# Designing a minibinder for 16S rRNA aminocarboxypropyltransferase

The target, from Candidatus Lokiarchaeota: MAEPGQDPPAEHEATHRVPFPVQLHVLHLDQDDPKKCTSRKLNRFGLVRIHPSLRTVPVHSIKLDPFADAILGPGDRNAMLRSGLTVIDCSWNETTEGMFKRMRLKNGRRLGVDFLAANPINYAIPGKLSSVEALAASLIITGFLGEAEFLLSKFAWGHTFLELNAARIAEIKASFIDKGM

The starting binder: SREELRRELRRVLARIRRIAAAIENLERYMRSGGPSFKWVRPSRESPREHHRDLIARLRELIAEARRLAAELRQ

Here is the predicted structure of the unmutated complex.
Amino acid sequence: MAEPGQDPPAEHEATHRVPFPVQLHVLHLDQDDPKKCTSRKLNRFGLVRIHPSLRTVPVHSIKLDPFADAILGPGDRNAMLRSGLTVIDCSWNETTEGMFKRMRLKNGRRLGVDFLAANPINYAIPGKLSSVEALAASLIITGFLGEAEFLLSKFAWGHTFLELNAARIAEIKASFIDKGM
Amino acid sequence: SREELRRELRRVLARIRRIAAAIENLERYMRSGGPSFKWVRPSRESPREHHRDLIARLRELIAEARRLAAELRQ
Repeated sequence: MAEPGQDPPAEHEATHRVPFPVQLHVLHLDQDDPKKCTSRKLNRFGLVRIHPSLRTVPVHSIKLDPFADAILGPGDRNAMLRSGLTVIDCSWNETTEGMFKRMRLKNGRRLGVDFLAANPINYAIPGKLSSVEALAASLIITGFLGEAEFLLSKFAWGHTFLELNAARIAEIKASFIDKGM
Repeated sequence: SREELRRELRRVLARIRRIAAAIENLERYMRSGGPSFKWVRPSRESPREHHRDLIARLRELIAEARRLAAELRQ
């Protein structure tokens, strides 16, 4: 029971004081070139938790899955706040779809916006996002614009992601105003 | 100040270079005949929408650079 005249419940204070309201997870399945892995850089900053297998991934987190039927949208904001967001960091080849189907990821969502990549490897290619860009895209779509900017700020090219996609981001922002977000 | 104007012009020119390079790469991707994907399913209409938006952005930036250059000449 909170004392009269003072401290509200700890849940309120923890929510307002946490530096990042959405817990971010990366399922790291393959050892790609470590110099190009944006998720490892984010982990060094304490911004994501890296998982070597699905076993430790929060089962109820929203999972980015390009083969999911459901499209990520503003309605997923509360689920992300409660349970977090997970992206899959893997090699992308002809066997990838089968791998995703076999994992049967709970709460899978695909991106409904093919943002232009800003990473040096896939510059301006629609949808060929690095892990940090996939996380940022998901945060933008669900109304966490400041958090997306913060993640991207850790990379020299991160602000370019926002510049290349400014028109799409503006459309997304406008939709939040219409929905009272 | 003139130094602030020069800094702003340099920033606008850097943005122009990035947007122009993005347009060039997107045009090359569109000519390749097929989308590739990593996080989204391919769409044919989306690359054209992006291209239109980038061209409009480039035109705005060029106009801004011209205004700044004119102010520096005064």

All structures and binding outcomes here are computed predictions, not measurements.

## Helix 1 and the loop

Q: Are the binder mutations R15→I, N25→L, F37→W and R41→Q together expected to increase affinity?

A: No, a large decrease is expected. In helix 1, R15 loses the charge that pairs with target E163, and N25 the amide that hydrogen-bonds to the backbone of target Y123. In the loop, F37 and R41 originally touch target F67 and R110. The variant cannot be placed reliably, and no single mutation can be blamed.

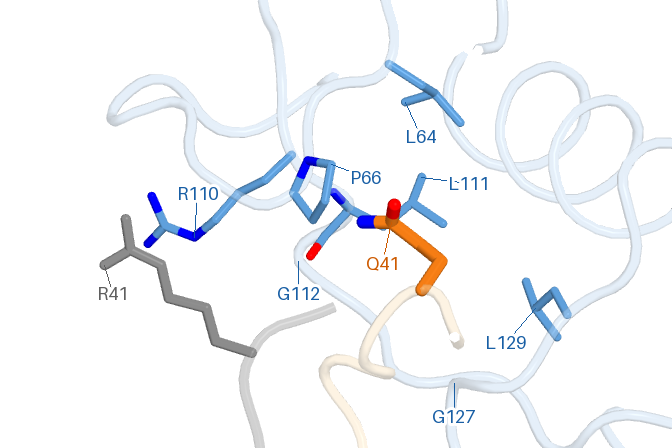
R41→Q overlaid on the earlier pose near target P66, R110 and L111, with the old side chain gray, the new one orange and target residues blue. Throughout, dashed lines are the polar contacts of just the one model drawn; the discussion ignores those that don't recur across predictions.

Q: In which direction does Y29→I shift predicted affinity?

A: Sharply downward. Binder Y29, in helix 1, rests against target I125 and P126, whereas the variant has no dependable bound structure. Aromatic rings stack well on proline, and a short, branched isoleucine probably cannot supply that flat face.

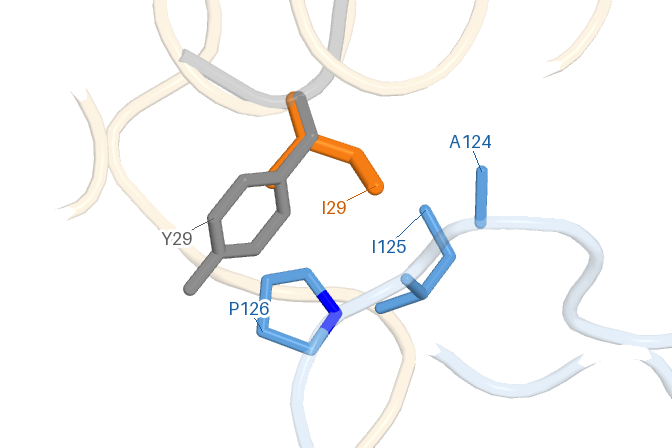
Y29→I overlaid on the earlier pose beside target A124, I125 and P126.

Q: Is Y29→L with R41→F predicted to improve binding, or to be a liability?

A: A serious liability, with the binding position again uncertain. Phenylalanine removes a positive charge near target R110, while leucine removes the ring beside target P126. The result fits a need for that ring, although the effects cannot be separated.

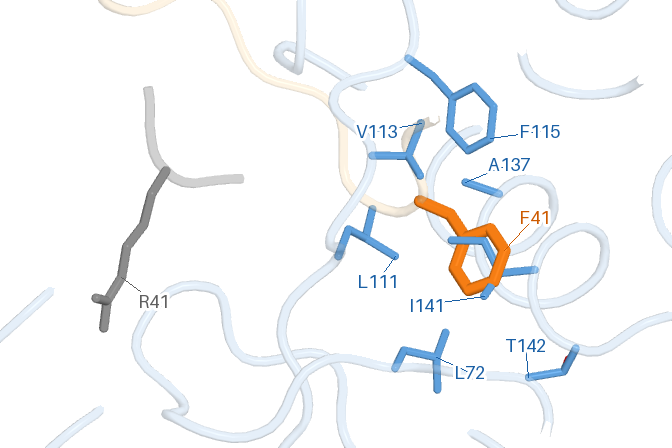
R41→F overlaid on the earlier pose, with target L111, V113 and F115.

## The loop and its flanking helices

Q: Would swapping the current lead, still the starting binder, for the V40→T, E49→S variant improve predicted binding?

A: Yes, an improvement, and both mutations carry forward. Binder V40, in the loop, touches target L111, D114 and G127, while threonine finds no consistent partner here. In helix 2, serine replaces a salt bridge to target R168 with a hydrogen bond. These contacts do not explain the gain.

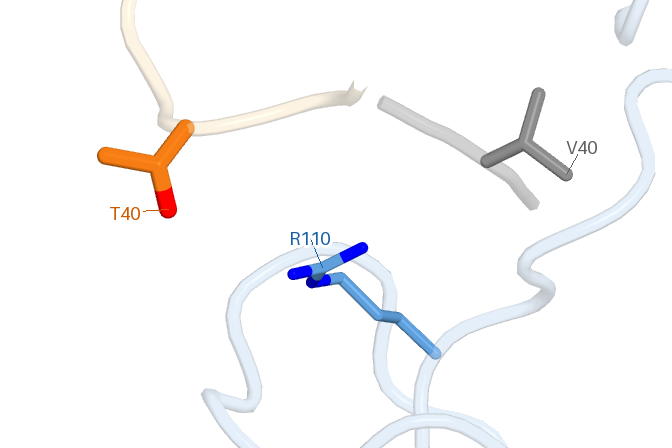
V40→T near target R110, with the old binder overlaid on the new pose.

Q: Would a variant with A22→V, N25→P, R41→A and S46→A bind better or worse than the current lead?

A: Much worse, by prediction, with no trustworthy placement. Valine adds bulk against target Y123. Proline cannot keep N25's hydrogen bond to that residue and may distort helix 1. Binder S46 touches target D114 in the lead, while R41 has no lasting contact. Several causes are plausible.

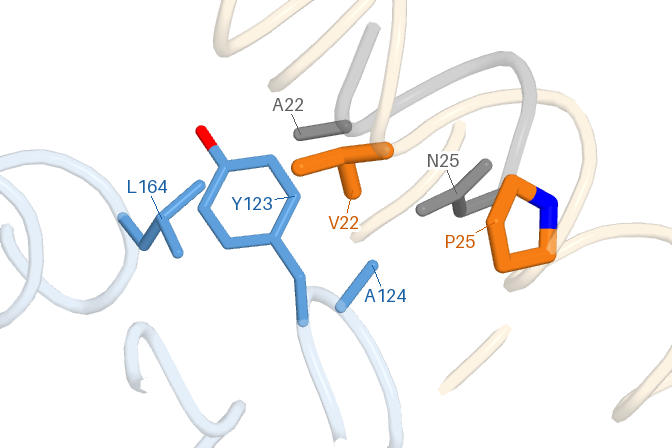
A22→V and N25→P beside target Y123, A124 and L164.

Q: What would you expect from K38→G in the binder's loop?

A: Expect stronger binding, so this becomes the current lead. By now the lysine has no steady partner, and glycine only grazes target P66, W92 and G127. Neighbouring binder W39, however, gains contact with target P66 and F100, while binder L54 leaves target L116. Glycine's flexibility may let the tryptophan settle more fully into its hydrophobic pocket.

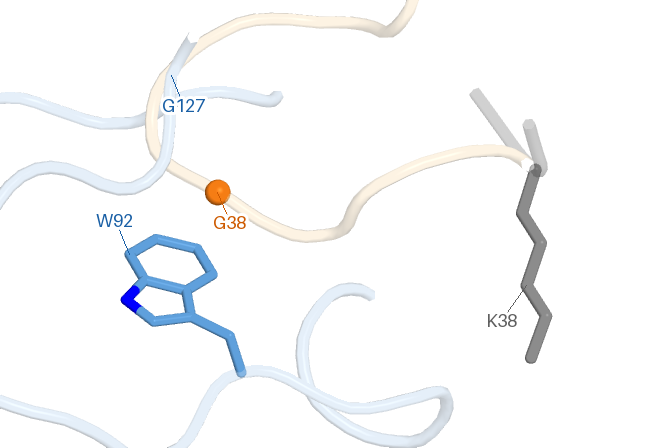
K38→G near target W92 and G127, with the old binder overlaid on the new pose.

Q: Are R41→L and S46→D expected to increase affinity?

A: No, a decrease is expected. Leucine removes the like-charge pairing with target R110 and reaches target P66 and F67. But aspartate loses serine's hydrogen bond to target D114, and binder E45 now lies near that same acid, suggesting repulsion. Binder W39 also gives up its newly gained contacts.

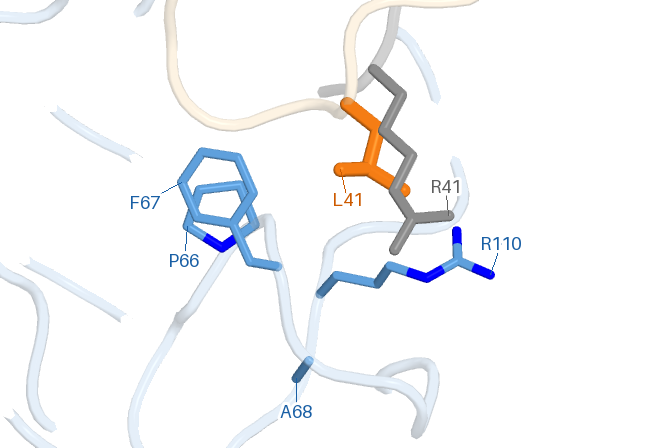
R41→L among target P66, F67, A68 and R110.

Q: Which way do A21→W, N25→L, G38→Y and S46→R together shift predicted affinity?

A: Steeply downward. Binder W21 and L25 lie against target Y123, Y38 against target W92 and K128, and R46 against target D114. Yet the hydrogen bonds from N25 and S46 disappear, and W39 loses target F100. The added bulk apparently fails to repay those losses.

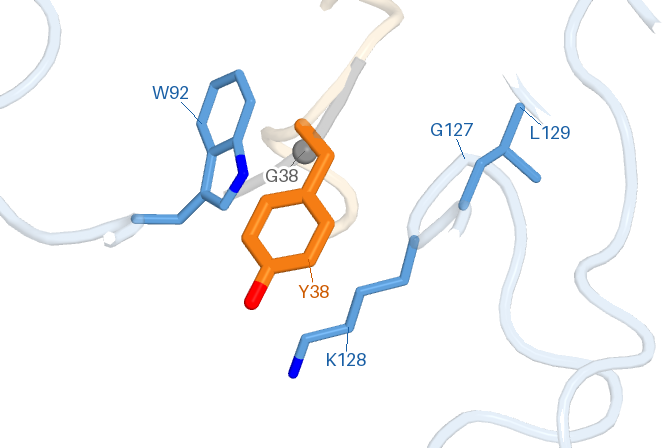
G38→Y beside target W92, G127, K128 and L129.

Q: Should F37→R, P47→N, H50→L and L61→H together improve binding, or prove a liability?

A: They improve predicted binding, and all four carry forward. Binder R37 keeps phenylalanine's contacts with target W92, N93 and E94, where a positive charge may suit the glutamate. In helix 2, L50 gives up histidine's hydrogen bonds to target D114 and R168, but adds target P126 to its contacts with L116 and R168, plausibly suiting this partly hydrophobic patch. Binder N47, like the proline, only brushes target P126, and position 61 stays out of contact. Binder S36 gains a hydrogen bond to that target proline's backbone. No mutation can take sole credit.

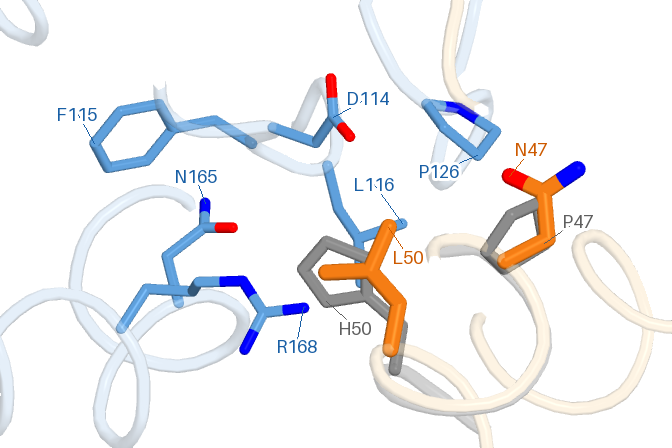
H50→L and P47→N near target D114, L116, P126 and R168.

## Around target Y123 to K128

Q: Would replacing the current lead with the Y29→F variant improve predicted binding?

A: No, it is a lateral change, and tyrosine stays. Phenylalanine keeps the contacts with target I125 and P126. Set beside the isoleucine result, this suggests that the ring matters and the hydroxyl is dispensable.

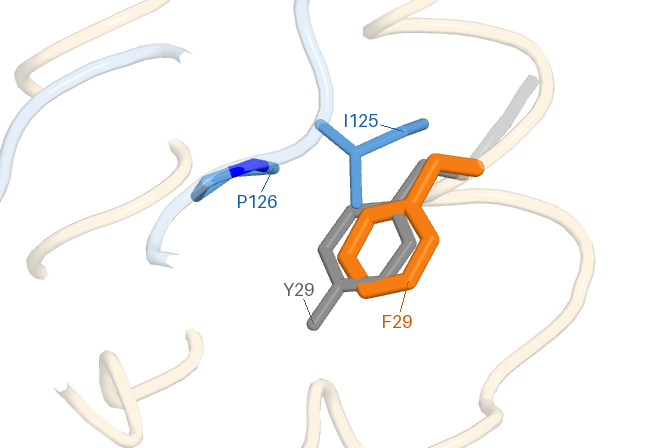
Y29→F against target I125 and P126.

Q: Would the G38→L, S49→Y variant bind better or worse than the current lead?

A: It is predicted to bind worse. Leucine reaches target W92 and K128, and tyrosine trades serine's hydrogen bond with target R168 for one with target E171, still leaning on the arginine. Binder R15 loses its salt bridge, and W39 loses target F100, as it does in the variant with tyrosine at 38. A side chain there may unsettle the loop, though neither variant isolates that effect.

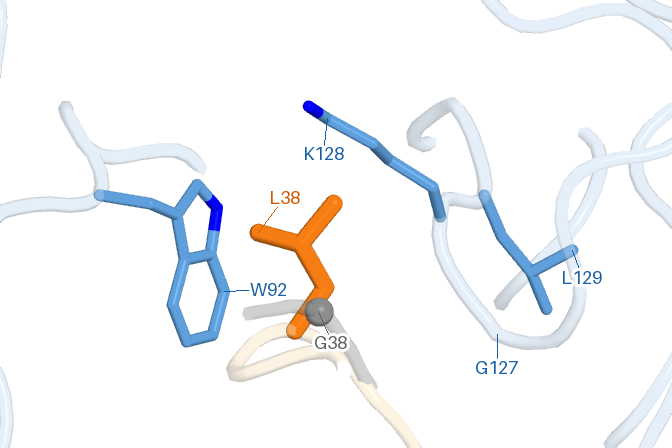
G38→L beside target W92, G127, K128 and L129.

Q: What would you expect from A22→Y in helix 1?

A: Expect much weaker binding. Alanine nestles against target Y123 and L164. Tyrosine also reaches target A118, A124 and T160 and hydrogen-bonds to the A118 backbone, but binder R18 loses its backbone hydrogen bond with target Y123. The ring probably pushes the helix out of position.

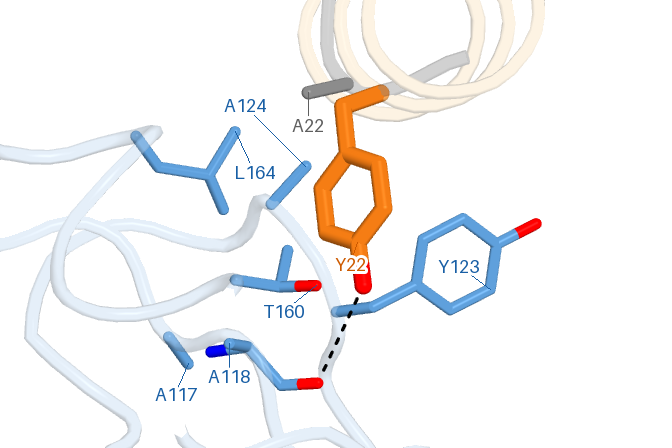
A22→Y among target A118, Y123, A124, T160 and L164.

## Both helices and the loop pocket

Q: Are A21→V, R41→W, D53→M and R57→K expected to increase affinity?

A: No, a large drop is expected, and the bound arrangement is uncertain. In the lead, binder A21 skims target Y123, R41 touches target F67, and R57 touches target A166. Methionine cannot keep D53's salt bridge with target R168, which is one possible cause among several.

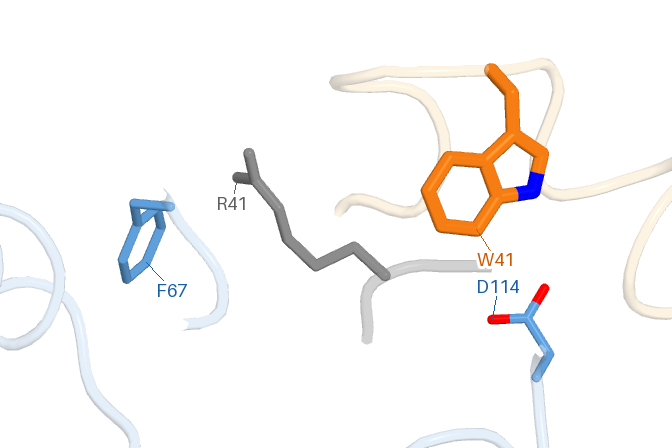
R41→W overlaid on the earlier pose near target F67 and D114.

Q: In which direction does A22→I move predicted affinity?

A: Far downward. Isoleucine keeps target Y123 and L164 and adds A124, but binder R15, R18 and L26 lose packing against target E163, T160 and L116, respectively. As with tyrosine, a larger residue seems to disturb how the whole helix sits.

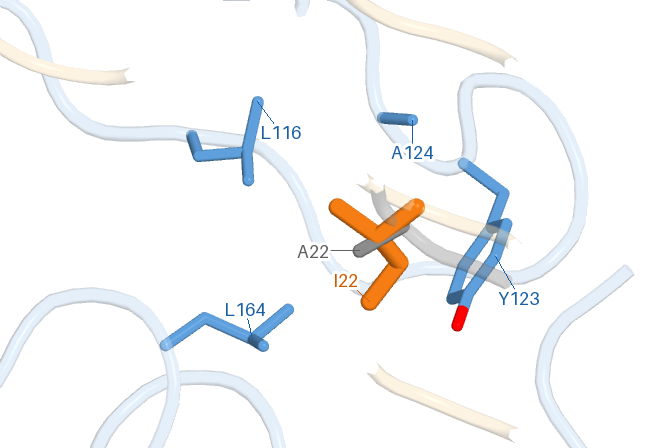
A22→I among target L116, Y123, A124 and L164.

Q: Do Y29→L, W39→T, P42→V and N47→I improve the modelled binding, or are they a liability?

A: They are a major liability. Binder W39 fills a pocket lined by target L64, P66, V87, I88, W92, F100, L129 and A134, and its backbone hydrogen-bonds to target G127. Threonine keeps only W92. Binder L29 loses target I125, while positions 42 and 47 keep their partners. The emptied pocket is a likely cause, but the missing ring at 29 may contribute too.

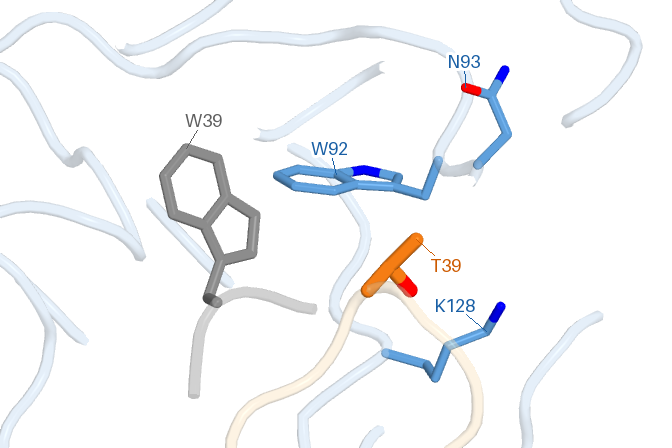
W39→T near target W92, N93 and K128, with the old binder overlaid on the new pose.

Q: Would adopting R15→D, A22→N, R37→M and D53→M improve predicted binding?

A: No, it is a severe setback, leaving no credible bound structure. Aspartate puts a negative charge where R15 pairs with target E163, and asparagine enlarges the tight position 22. The methionines remove charges facing target E94 and R168. Any of these could hurt.

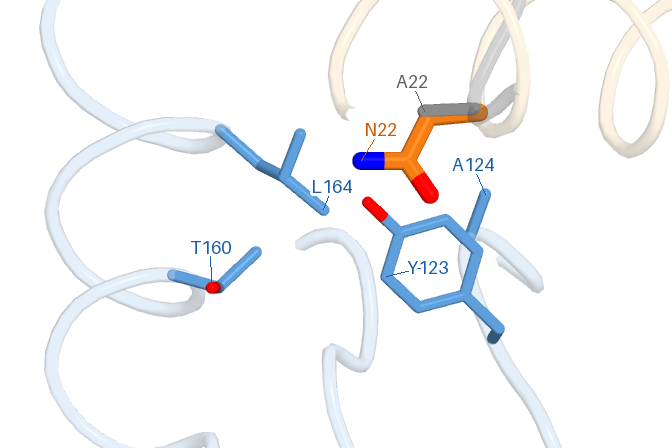
A22→N overlaid on the earlier pose among target Y123, A124, T160 and L164.

Q: Would the T40→Y variant bind better or worse than the current lead?

A: Worse, by prediction. In the lead, threonine touches target L111 and hydrogen-bonds to target D114. Tyrosine drops that bond, gains a backbone one with target G127, and reaches target L64, P66, L129 and A134 in W39's pocket. Binder S36 loses its hydrogen bond, and R37 leaves target W92 and N93, suggesting that the loop rearranges at a cost.

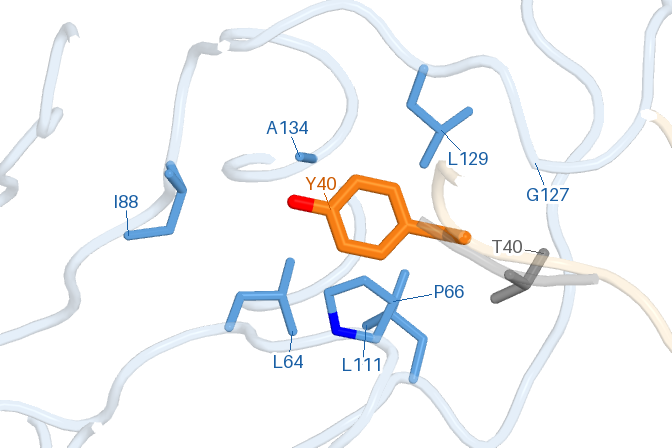
T40→Y among target L64, P66, L111, G127, L129 and A134.

## What this target wants

The best design carries F37→R, K38→G, V40→T, P47→N, E49→S, H50→L and L61→H. It is predicted to bind far better than the start, with a confidently modelled interface.

Its sequence: SREELRRELRRVLARIRRIAAAIENLERYMRSGGPSRGWTRPSRESNRSLHRDLIARLREHIAEARRLAAELRQ

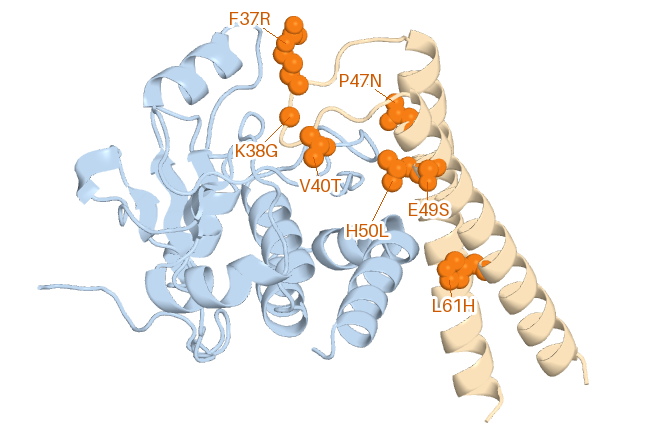
The final complex, with the target pale blue, the binder pale orange and side chains that differ from the start as orange spheres.

In binder helix 1, the predictions favor a small alanine at 22 and an aromatic ring at 29, both supported by single mutations. R15 and R18 supply positive charge to target E163, and N25 hydrogen-bonds to the backbone of target Y123.

In the loop, they favor tryptophan at 39 in the hydrophobic pocket, flexible glycine at 38 and a compact residue at 40. In helix 2, the favored design pairs binder S46 with target D114, S49 and D53 with target R168, and L50 and L54 with target L116, although these positions are never tested alone.

The predictions argue against bulk at binder positions 22, 38 and 40, losing the rings at 29 or 39, and placing acids opposite target D114 or E163. Extra contacts from a bigger side chain repeatedly come with losses elsewhere, so judge each mutation by the whole interface.